# Design review: a two-helix minibinder against a Mucilaginibacter outer membrane beta-barrel protein

The target is an outer membrane protein beta-barrel domain-containing protein from Mucilaginibacter; the sequence used may be one domain of it. Proteins of this class are beta-strands rolled into a closed barrel.

Target sequence: MYSQPARTSIGIGAGINRPFKSGYGLGRDRVLQANIRLNNNLALMPLLGWETIAGGKNINDRSGFDAGFLNLAAKYFVSKNVFTYAGPSVYVGGSDGGVVGLGGSAGAGYNWNLDDYSSLEFSLRADALPTHLQAGTLIGLRVAYQFNFKPW

The binder is a 79-residue minibinder that meets the target with two helices, called helix 1 and helix 2 here. Starting design: SNEEDEFMLEVLKKVIEFIESLIKWAEGLVEEYGKKAPESGEAGEKGKEISIALIIIKDFLISLYILKAEVEEFIEERN

Folding the sequences together gives this model.
Amino acid sequence: MYSQPARTSIGIGAGINRPFKSGYGLGRDRVLQANIRLNNNLALMPLLGWETIAGGKNINDRSGFDAGFLNLAAKYFVSKNVFTYAGPSVYVGGSDGGVVGLGGSAGAGYNWNLDDYSSLEFSLRADALPTHLQAGTLIGLRVAYQFNFKPW
Amino acid sequence: SNEEDEFMLEVLKKVIEFIESLIKWAEGLVEEYGKKAPESGEAGEKGKEISIALIIIKDFLISLYILKAEVEEFIEERN
Repeated sequence: MYSQPARTSIGIGAGINRPFKSGYGLGRDRVLQANIRLNNNLALMPLLGWETIAGGKNINDRSGFDAGFLNLAAKYFVSKNVFTYAGPSVYVGGSDGGVVGLGGSAGAGYNWNLDDYSSLEFSLRADALPTHLQAGTLIGLRVAYQFNFKPW
Repeated sequence: SNEEDEFMLEVLKKVIEFIESLIKWAEGLVEEYGKKAPESGEAGEKGKEISIALIIIKDFLISLYILKAEVEEFIEERN
């Protein structure tokens, strides 16, 4: 029996992104993520993150912001190493503390098994932010290091 | 080696403690926004948004309980 692409894991990651809307600079995120294997090709991916979006350089550009978020995605491996994922997000906080907003994330990526228990995950993603954050949709890249609880 | 196994076990125990901290944090979110959803009182768009967010937070919390149990099982299997 060949190894199962979907694996239960924990990991940490960092990424860069850019809003589609003009007037913002480069965004960065830091995430804690986990996968909970549901079957050979499917995992549930809870993710907790912190987003920092830089403001624009020009006087009329938009101001930057920070936001915390959680995401609960389904991750599906279309092959041994290639996956797609999607799921809803909740963004918490903002300029007026206690503000909650809905968003979502979807993407695709590549999972490179380094050894029996560790892997690197590369992803290209699109994030829809709630309207109270004003940045709209982000496009981003993320790299995560994962510890996998079963060898493959 | 025994040294690598002992280090990994200690790291996994720290991971469990961290997951427990995240669970407590998420439980706080559920409590906070559970109160705010009724206090919004209105069936408006914001009240619906808060209610949907609460469902997502609760499901996220369930996933943390499941993850914790799986890490604990992994630790137990290696002892």

The site is a largely greasy face of neighbouring strands. Target residues Ile10, Leu32, Ala34, Ile36, Pro46, Leu47, Leu48, Leu70, Val90, Val100 and Leu102 supply most of it, with Phe147 and the loop residues Thr8, Tyr117, Phe149 and Lys150 at its edge. In the starting model, binder Phe60, Ile56 and Leu67 lay against the strands, while binder Lys46 and Glu49 hydrogen-bonded to the target backbone.

Structures and binding effects alike were computed by a model, not measured. Each design below was compared with the current lead, which at first was the starting design. All substitutions are in the binder.

## 1. E49T

This design carried one substitution, E49T on helix 2, and was predicted to be strongly deleterious. In the current lead, Glu49 packed on target Gly101 and Leu102 and its side chain hydrogen-bonded to the backbone of Leu102. Thr49 still touched Leu102, and Val100 as well, but the hydrogen bond was gone. The shorter side chain probably could not replace it. Contacts from binder Val15 and Leu67 to target Ile10 also disappeared. The lead stayed as it was.

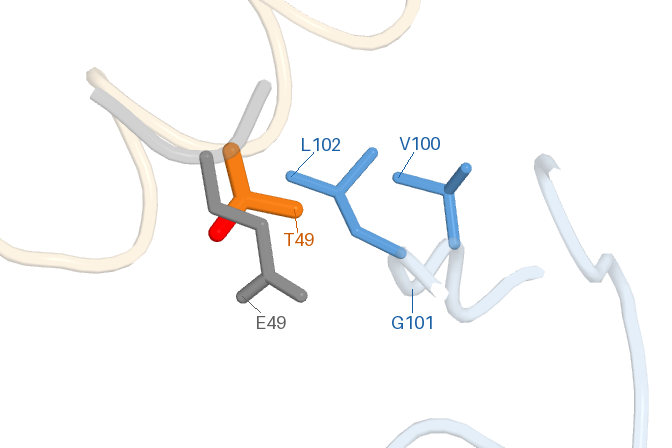
Close-up of E49T with target residues Val100, Gly101 and Leu102 (old side chain gray, new one orange, target blue). Each close-up shows one of several predicted models, with close polar atoms joined by dashes; the text counts only contacts that most of the models share.

## 2. E49T and V71F

E49T was combined with V71F, also on helix 2, and the pair greatly underperformed the lead in silico. Val71 had packed on target Phe149, in a loop, while Glu49 held the Leu102 backbone. The model found no binding arrangement it trusted for the double variant, so there are no new contacts to read. E49T had already been strongly unfavourable alone; what V71F added cannot be told from this pair.

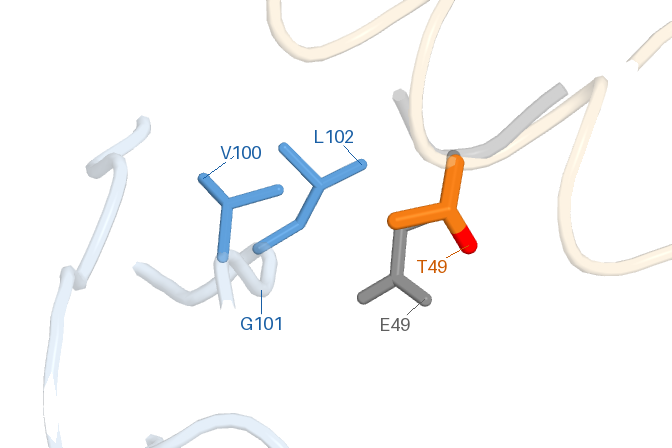
Close-up of E49T, from the design that also carries V71F, with target residues Val100, Gly101 and Leu102.

## 3. E49T and F60Y

Here E49T was joined by F60Y, near the middle of helix 2. The modelled interaction became much weaker. Phe60 had packed on target Pro46, Leu47 and Leu70. Tyr60 kept all three, reached Asn71 and hydrogen-bonded to the backbone of Leu47. Thr49 retained only its packing on Leu102. The gains around residue 60 therefore did not rescue the design, and the loss of the Glu49 hydrogen bond may be part of the reason.

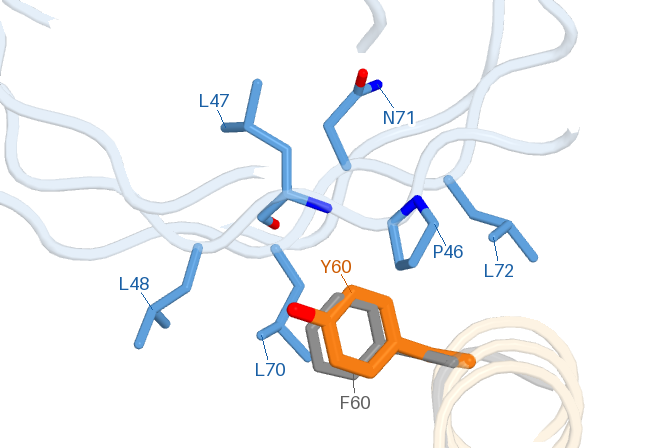
Close-up of F60Y, from the design that also carries E49T, with target residues Pro46, Leu47, Leu48, Leu70, Asn71 and Leu72.

## 4. A53S and F60Y

This design paired A53S with F60Y, both on helix 2, and was predicted to be far worse than the current lead. Ala53 had packed on target Val90, and Phe60 on the Pro46, Leu47 and Leu70 patch. No reliable pose emerged for the variant. Both substitutions add a hydroxyl group to a side chain facing greasy residues, which may have cost something, but the pair does not show which one mattered more.

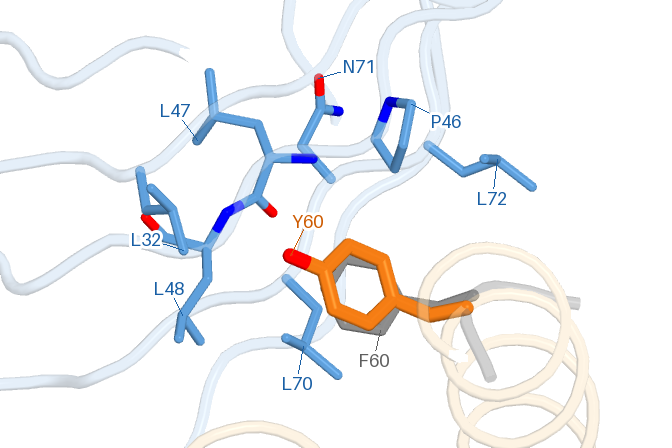
Close-up of F60Y, from the design that also carries A53S, with target residues Leu32, Pro46, Leu47, Leu48, Leu70, Asn71 and Leu72.

## 5. V71F

V71F was tested by itself, and the predicted effect was again strongly deleterious. Val71 sits towards the end of helix 2, where it packed on target Phe149. An aromatic residue might seem a natural partner for another aromatic, yet the model lost confidence in how the binder docked. The likeliest simple reason is size: phenylalanine is much bulkier than valine, and there may have been no room for it.

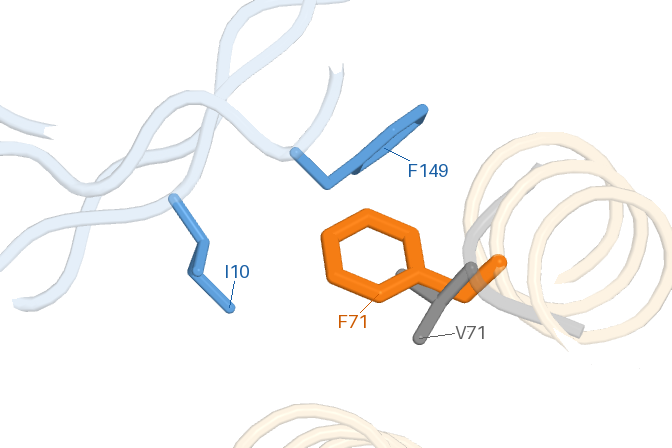
Close-up of V71F with target residues Ile10 and Phe149.

## 6. K46I and V71F

K46I, at the start of the helix 2 contact surface, was added to V71F. In silico the design fell far short of the lead. The Lys46 side chain had hydrogen-bonded to the backbone of target Val100, something an isoleucine side chain cannot do. The variant gave no dependable pose. Since V71F was just as clearly unfavourable alone, the separate effect of K46I remains unknown.

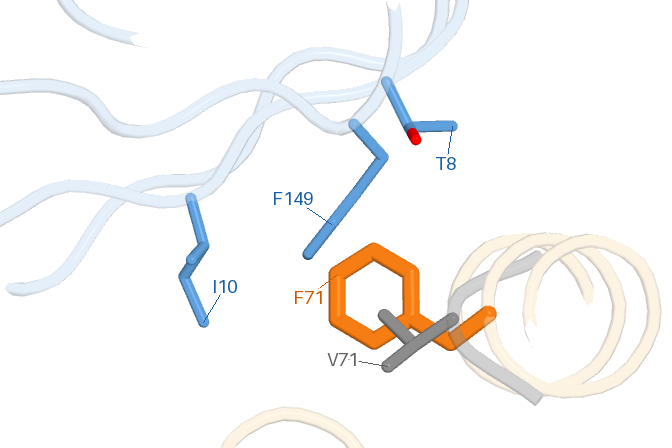
Close-up of V71F, from the design that also carries K46I, with target residues Thr8, Ile10 and Phe149.

## 7. I52Y and F60D

Two helix 2 positions changed together, I52Y and F60D, and the modelled interaction weakened greatly. Ile52 had packed on target Leu102; Phe60 had covered Pro46, Leu47 and Leu70. The model could not place the variant with confidence. Aspartate swaps a large greasy ring for a small charged group, a poor match for that patch, and this probably contributed. The share belonging to I52Y was not isolated.

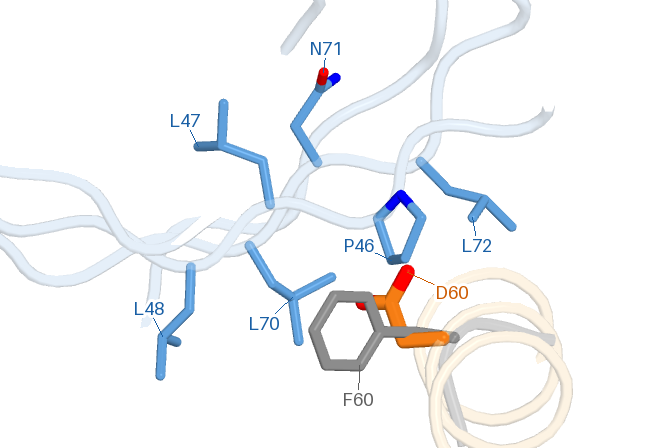
Close-up of F60D, from the design that also carries I52Y, laid onto the earlier design's pose, with target residues Pro46, Leu47, Leu48, Leu70, Asn71 and Leu72.

## 8. D59A and L67N

This design combined D59A with L67N on helix 2 and was predicted to be much worse than the lead. Asp59 had made only marginal contact with target Leu72. Leu67 was more embedded, packing on Ile10, Ala34 and Ile36. No trustworthy pose was obtained. Asparagine puts a polar amide where a greasy side chain had met greasy neighbours, a plausible cause of the drop, although D59A cannot be excluded.

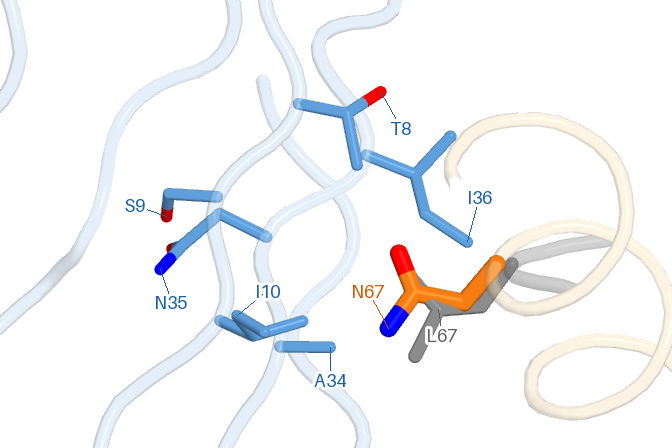
Close-up of L67N, from the design that also carries D59A, with target residues Thr8, Ser9, Ile10, Ala34, Asn35 and Ile36.

## 9. L29H

L29H, a single substitution on helix 1, was strongly deleterious by prediction. Leu29 had only grazed target Leu70, so the size of the effect is surprising from its contacts alone. The variant's docking was not modelled confidently. Histidine is more polar than leucine and may suit this greasy neighbourhood poorly, but the lead's contacts do not fully explain so large a loss.

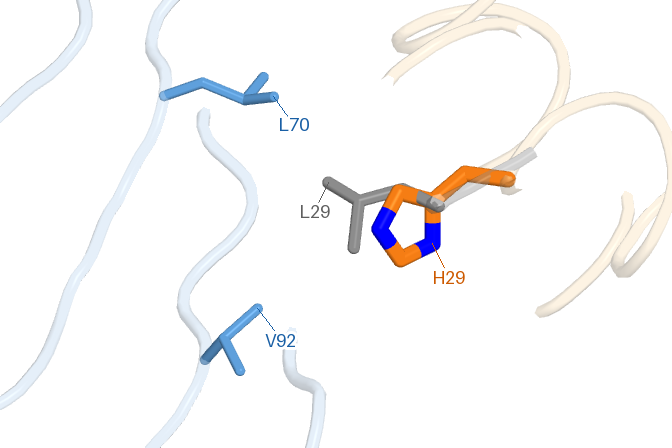
Close-up of L29H with target residues Leu70 and Val92.

## 10. E49I and I56F

E49I and I56F, both on helix 2, were introduced together, and the design heavily underperformed in silico. Glu49 had hydrogen-bonded to the backbone of target Leu102, while Ile56 packed on Pro88 and Val90. The model offered no firm arrangement for the variant. Isoleucine's side chain cannot hydrogen-bond, so that anchor was presumably lost. Whether the larger ring at position 56 also did harm is unresolved.

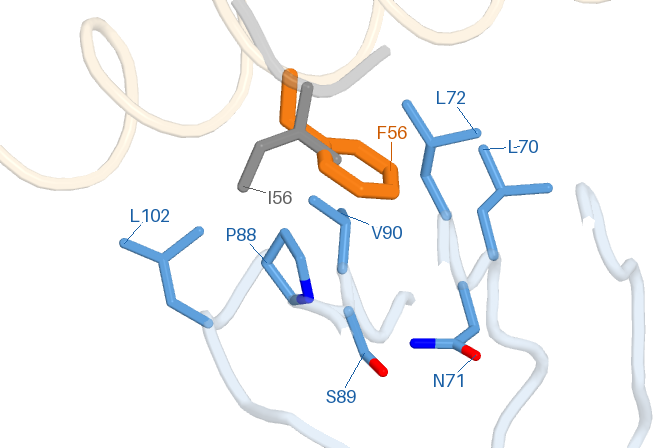
Close-up of I56F, from the design that also carries E49I, with target residues Leu70, Asn71, Leu72, Pro88, Ser89, Val90 and Leu102.

## 11. L22Y

L22Y, in the middle of helix 1, was predicted to be deleterious, though less severely than the designs before it. Leu22 had lightly touched target Leu48. Tyr22 packed on both Leu32 and Leu48, so local contact increased. Elsewhere, binder Glu70 lost its packing on target Thr8. A polar hydroxyl near two leucines may have offset the extra contact, but the contacts do not settle the matter.

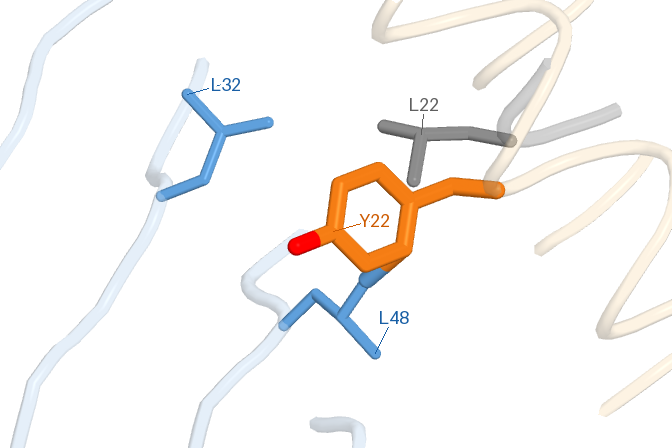
Close-up of L22Y with target residues Leu32 and Leu48.

## 12. E4K

E4K, near the start of helix 1, was predicted to be beneficial, and this design became the current lead. Neither Glu4 nor Lys4 made a steady contact with the target, so no direct interaction accounts for the gain. Glu4 sat in an acidic stretch with Glu3, Asp5 and Glu6; replacing one negative charge with a positive one may have eased repulsion there.

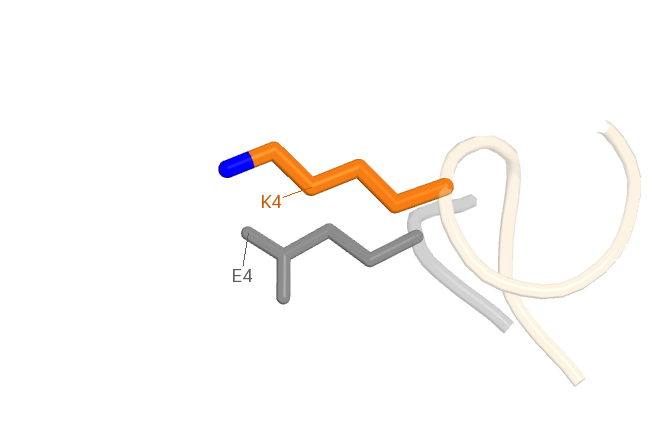
Close-up of E4K, with no target residue close enough to be drawn.

## 13. E77T

E77T, close to the end of helix 2, was predicted to be neutral against the E4K lead, which was retained. Glu77 had only skimmed target Lys150, and Thr77 had no steady contact at all. The two opposite charges could in principle attract, but so slight a contact probably contributed little to begin with.

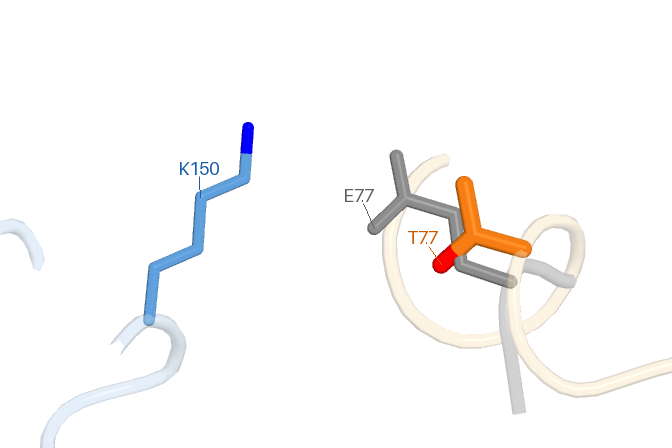
Close-up of E77T with target residue Lys150.

## 14. L22E

L22E returned to the middle of helix 1 and weakened the modelled interaction by a clear but not extreme margin. Both Leu22 and Glu22 packed on target Leu48. New contacts appeared elsewhere, including Leu29 on Val92 and a hydrogen bond from the Tyr33 side chain to the Gly98 backbone, while Leu67 lost Ile10. A negative charge against leucine is a likely penalty. The lead did not change.

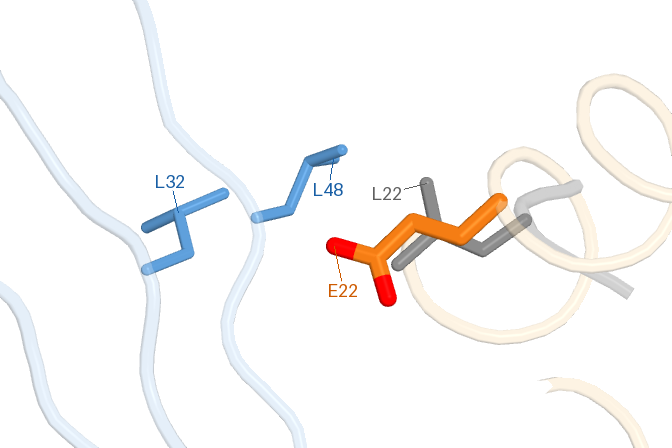
Close-up of L22E with target residues Leu32 and Leu48.

## 15. E49T and F60Y

The pair E49T and F60Y was tried again, now on the E4K lead, and was once more predicted to be far worse. Tyr60 gained contacts with target Leu47 and Asn71 and a hydrogen bond to the Leu47 backbone. Thr49 kept its packing on Leu102 but not the hydrogen bond Glu49 had made. The bond from Lys46 to the Val100 backbone vanished too. Losing these two anchors may have outweighed the gains.

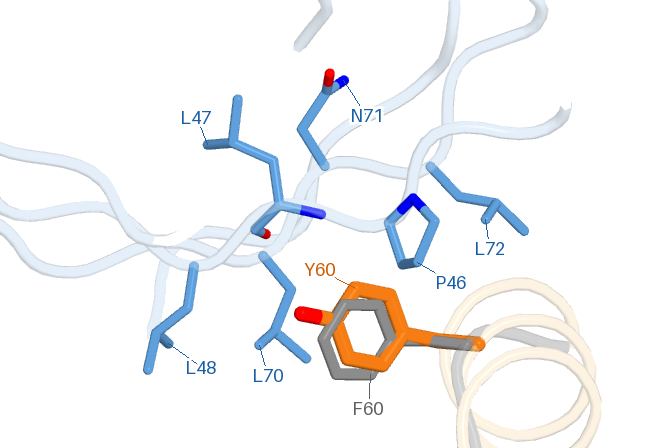
Close-up of F60Y, from the design that also carries E49T, with target residues Pro46, Leu47, Leu48, Leu70, Asn71 and Leu72.

## 16. D5L and E49T

D5L, near the start of helix 1, was combined with E49T, and the design outperformed the E4K lead in silico, replacing it. Asp5 had no steady target contact; Leu5 packed on Phe147 and Phe149. Thr49 kept Leu102 without the hydrogen bond. Binder Trp25 moved from target Leu48 to Val100, and Ile50 also gained Val100. Greasy contact from Leu5 may have compensated for losing Glu49, but D5L was not tested alone.

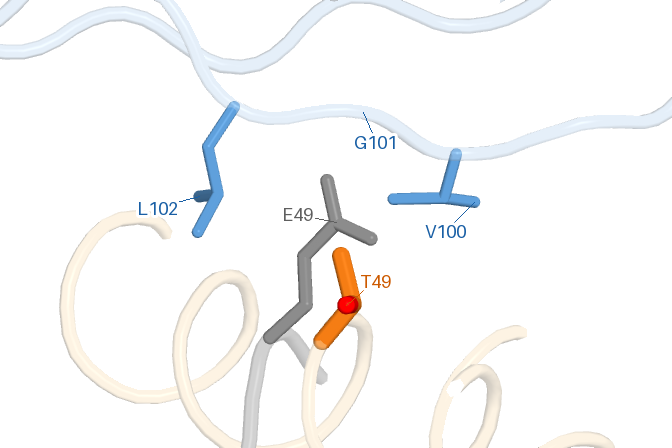
Close-up of E49T, from the design that also carries D5L, with target residues Val100, Gly101 and Leu102.

## 17. I50V and L67E

I50V and L67E, both on helix 2, were added to the new lead, and the result was predicted to be strongly deleterious. Ile50 had packed on target Val100, and Leu67 on Ile10 and Ile36. No convincing pose was found. A charged glutamate facing two isoleucines is the likelier problem, since valine remains greasy and is only slightly smaller than isoleucine, but the two were not separated.

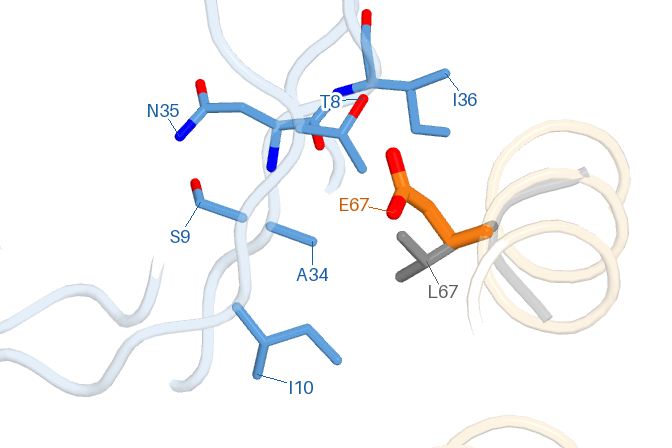
Close-up of L67E, from the design that also carries I50V, laid onto the earlier design's pose, with target residues Thr8, Ser9, Ile10, Ala34, Asn35 and Ile36.

## The overall best design

The best design carried E4K, D5L and E49T, and its predicted binding was far better than that of the starting design. Its sequence: SNEKLEFMLEVLKKVIEFIESLIKWAEGLVEEYGKKAPESGEAGEKGKTISIALIIIKDFLISLYILKAEVEEFIEERN

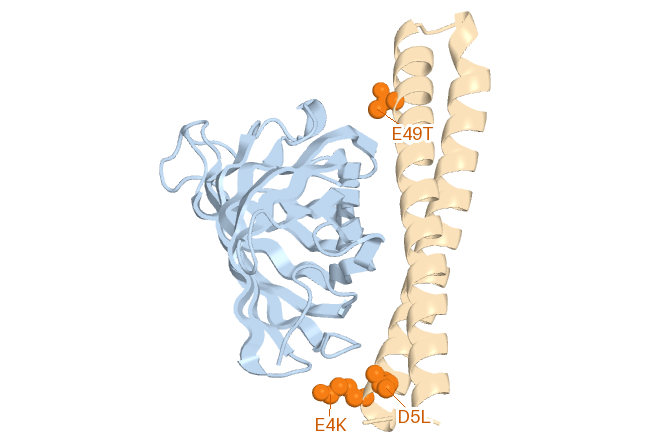
The whole final complex, with the target pale blue, the binder pale orange and the side chains that differ from the start shown as orange spheres.

## What this target wants from a binder

The predictions favor a greasy helix 2 surface. Phe60 covers target Pro46, Leu47 and Leu70; Ile56 and Ile57 meet Val90; Leu67 meets Ile10 and Ile36. Keep large greasy side chains at 60 and 67. Every design that altered either was predicted to be far worse, though always alongside another substitution.

At position 71, valine is favored beside target Phe149; phenylalanine failed in the model even alone. On helix 1, leucine is favored at 22 and 29, where the more polar replacements tried were all unfavourable.

The start of helix 1 is the place to add contact. A greasy residue at 5 can reach Phe147 and Phe149, and a positive charge at 4 is favored over a negative one.

Position 49 depends on its surroundings. Threonine was strongly unfavourable alone in the starting design, yet acceptable alongside D5L in the E4K lead. Position 77, at the edge, seems to matter little.

Avoid putting charge or polar groups against the strand leucines and isoleucines, and do not assume that an extra hydrogen bond or a larger ring will improve the predicted binding.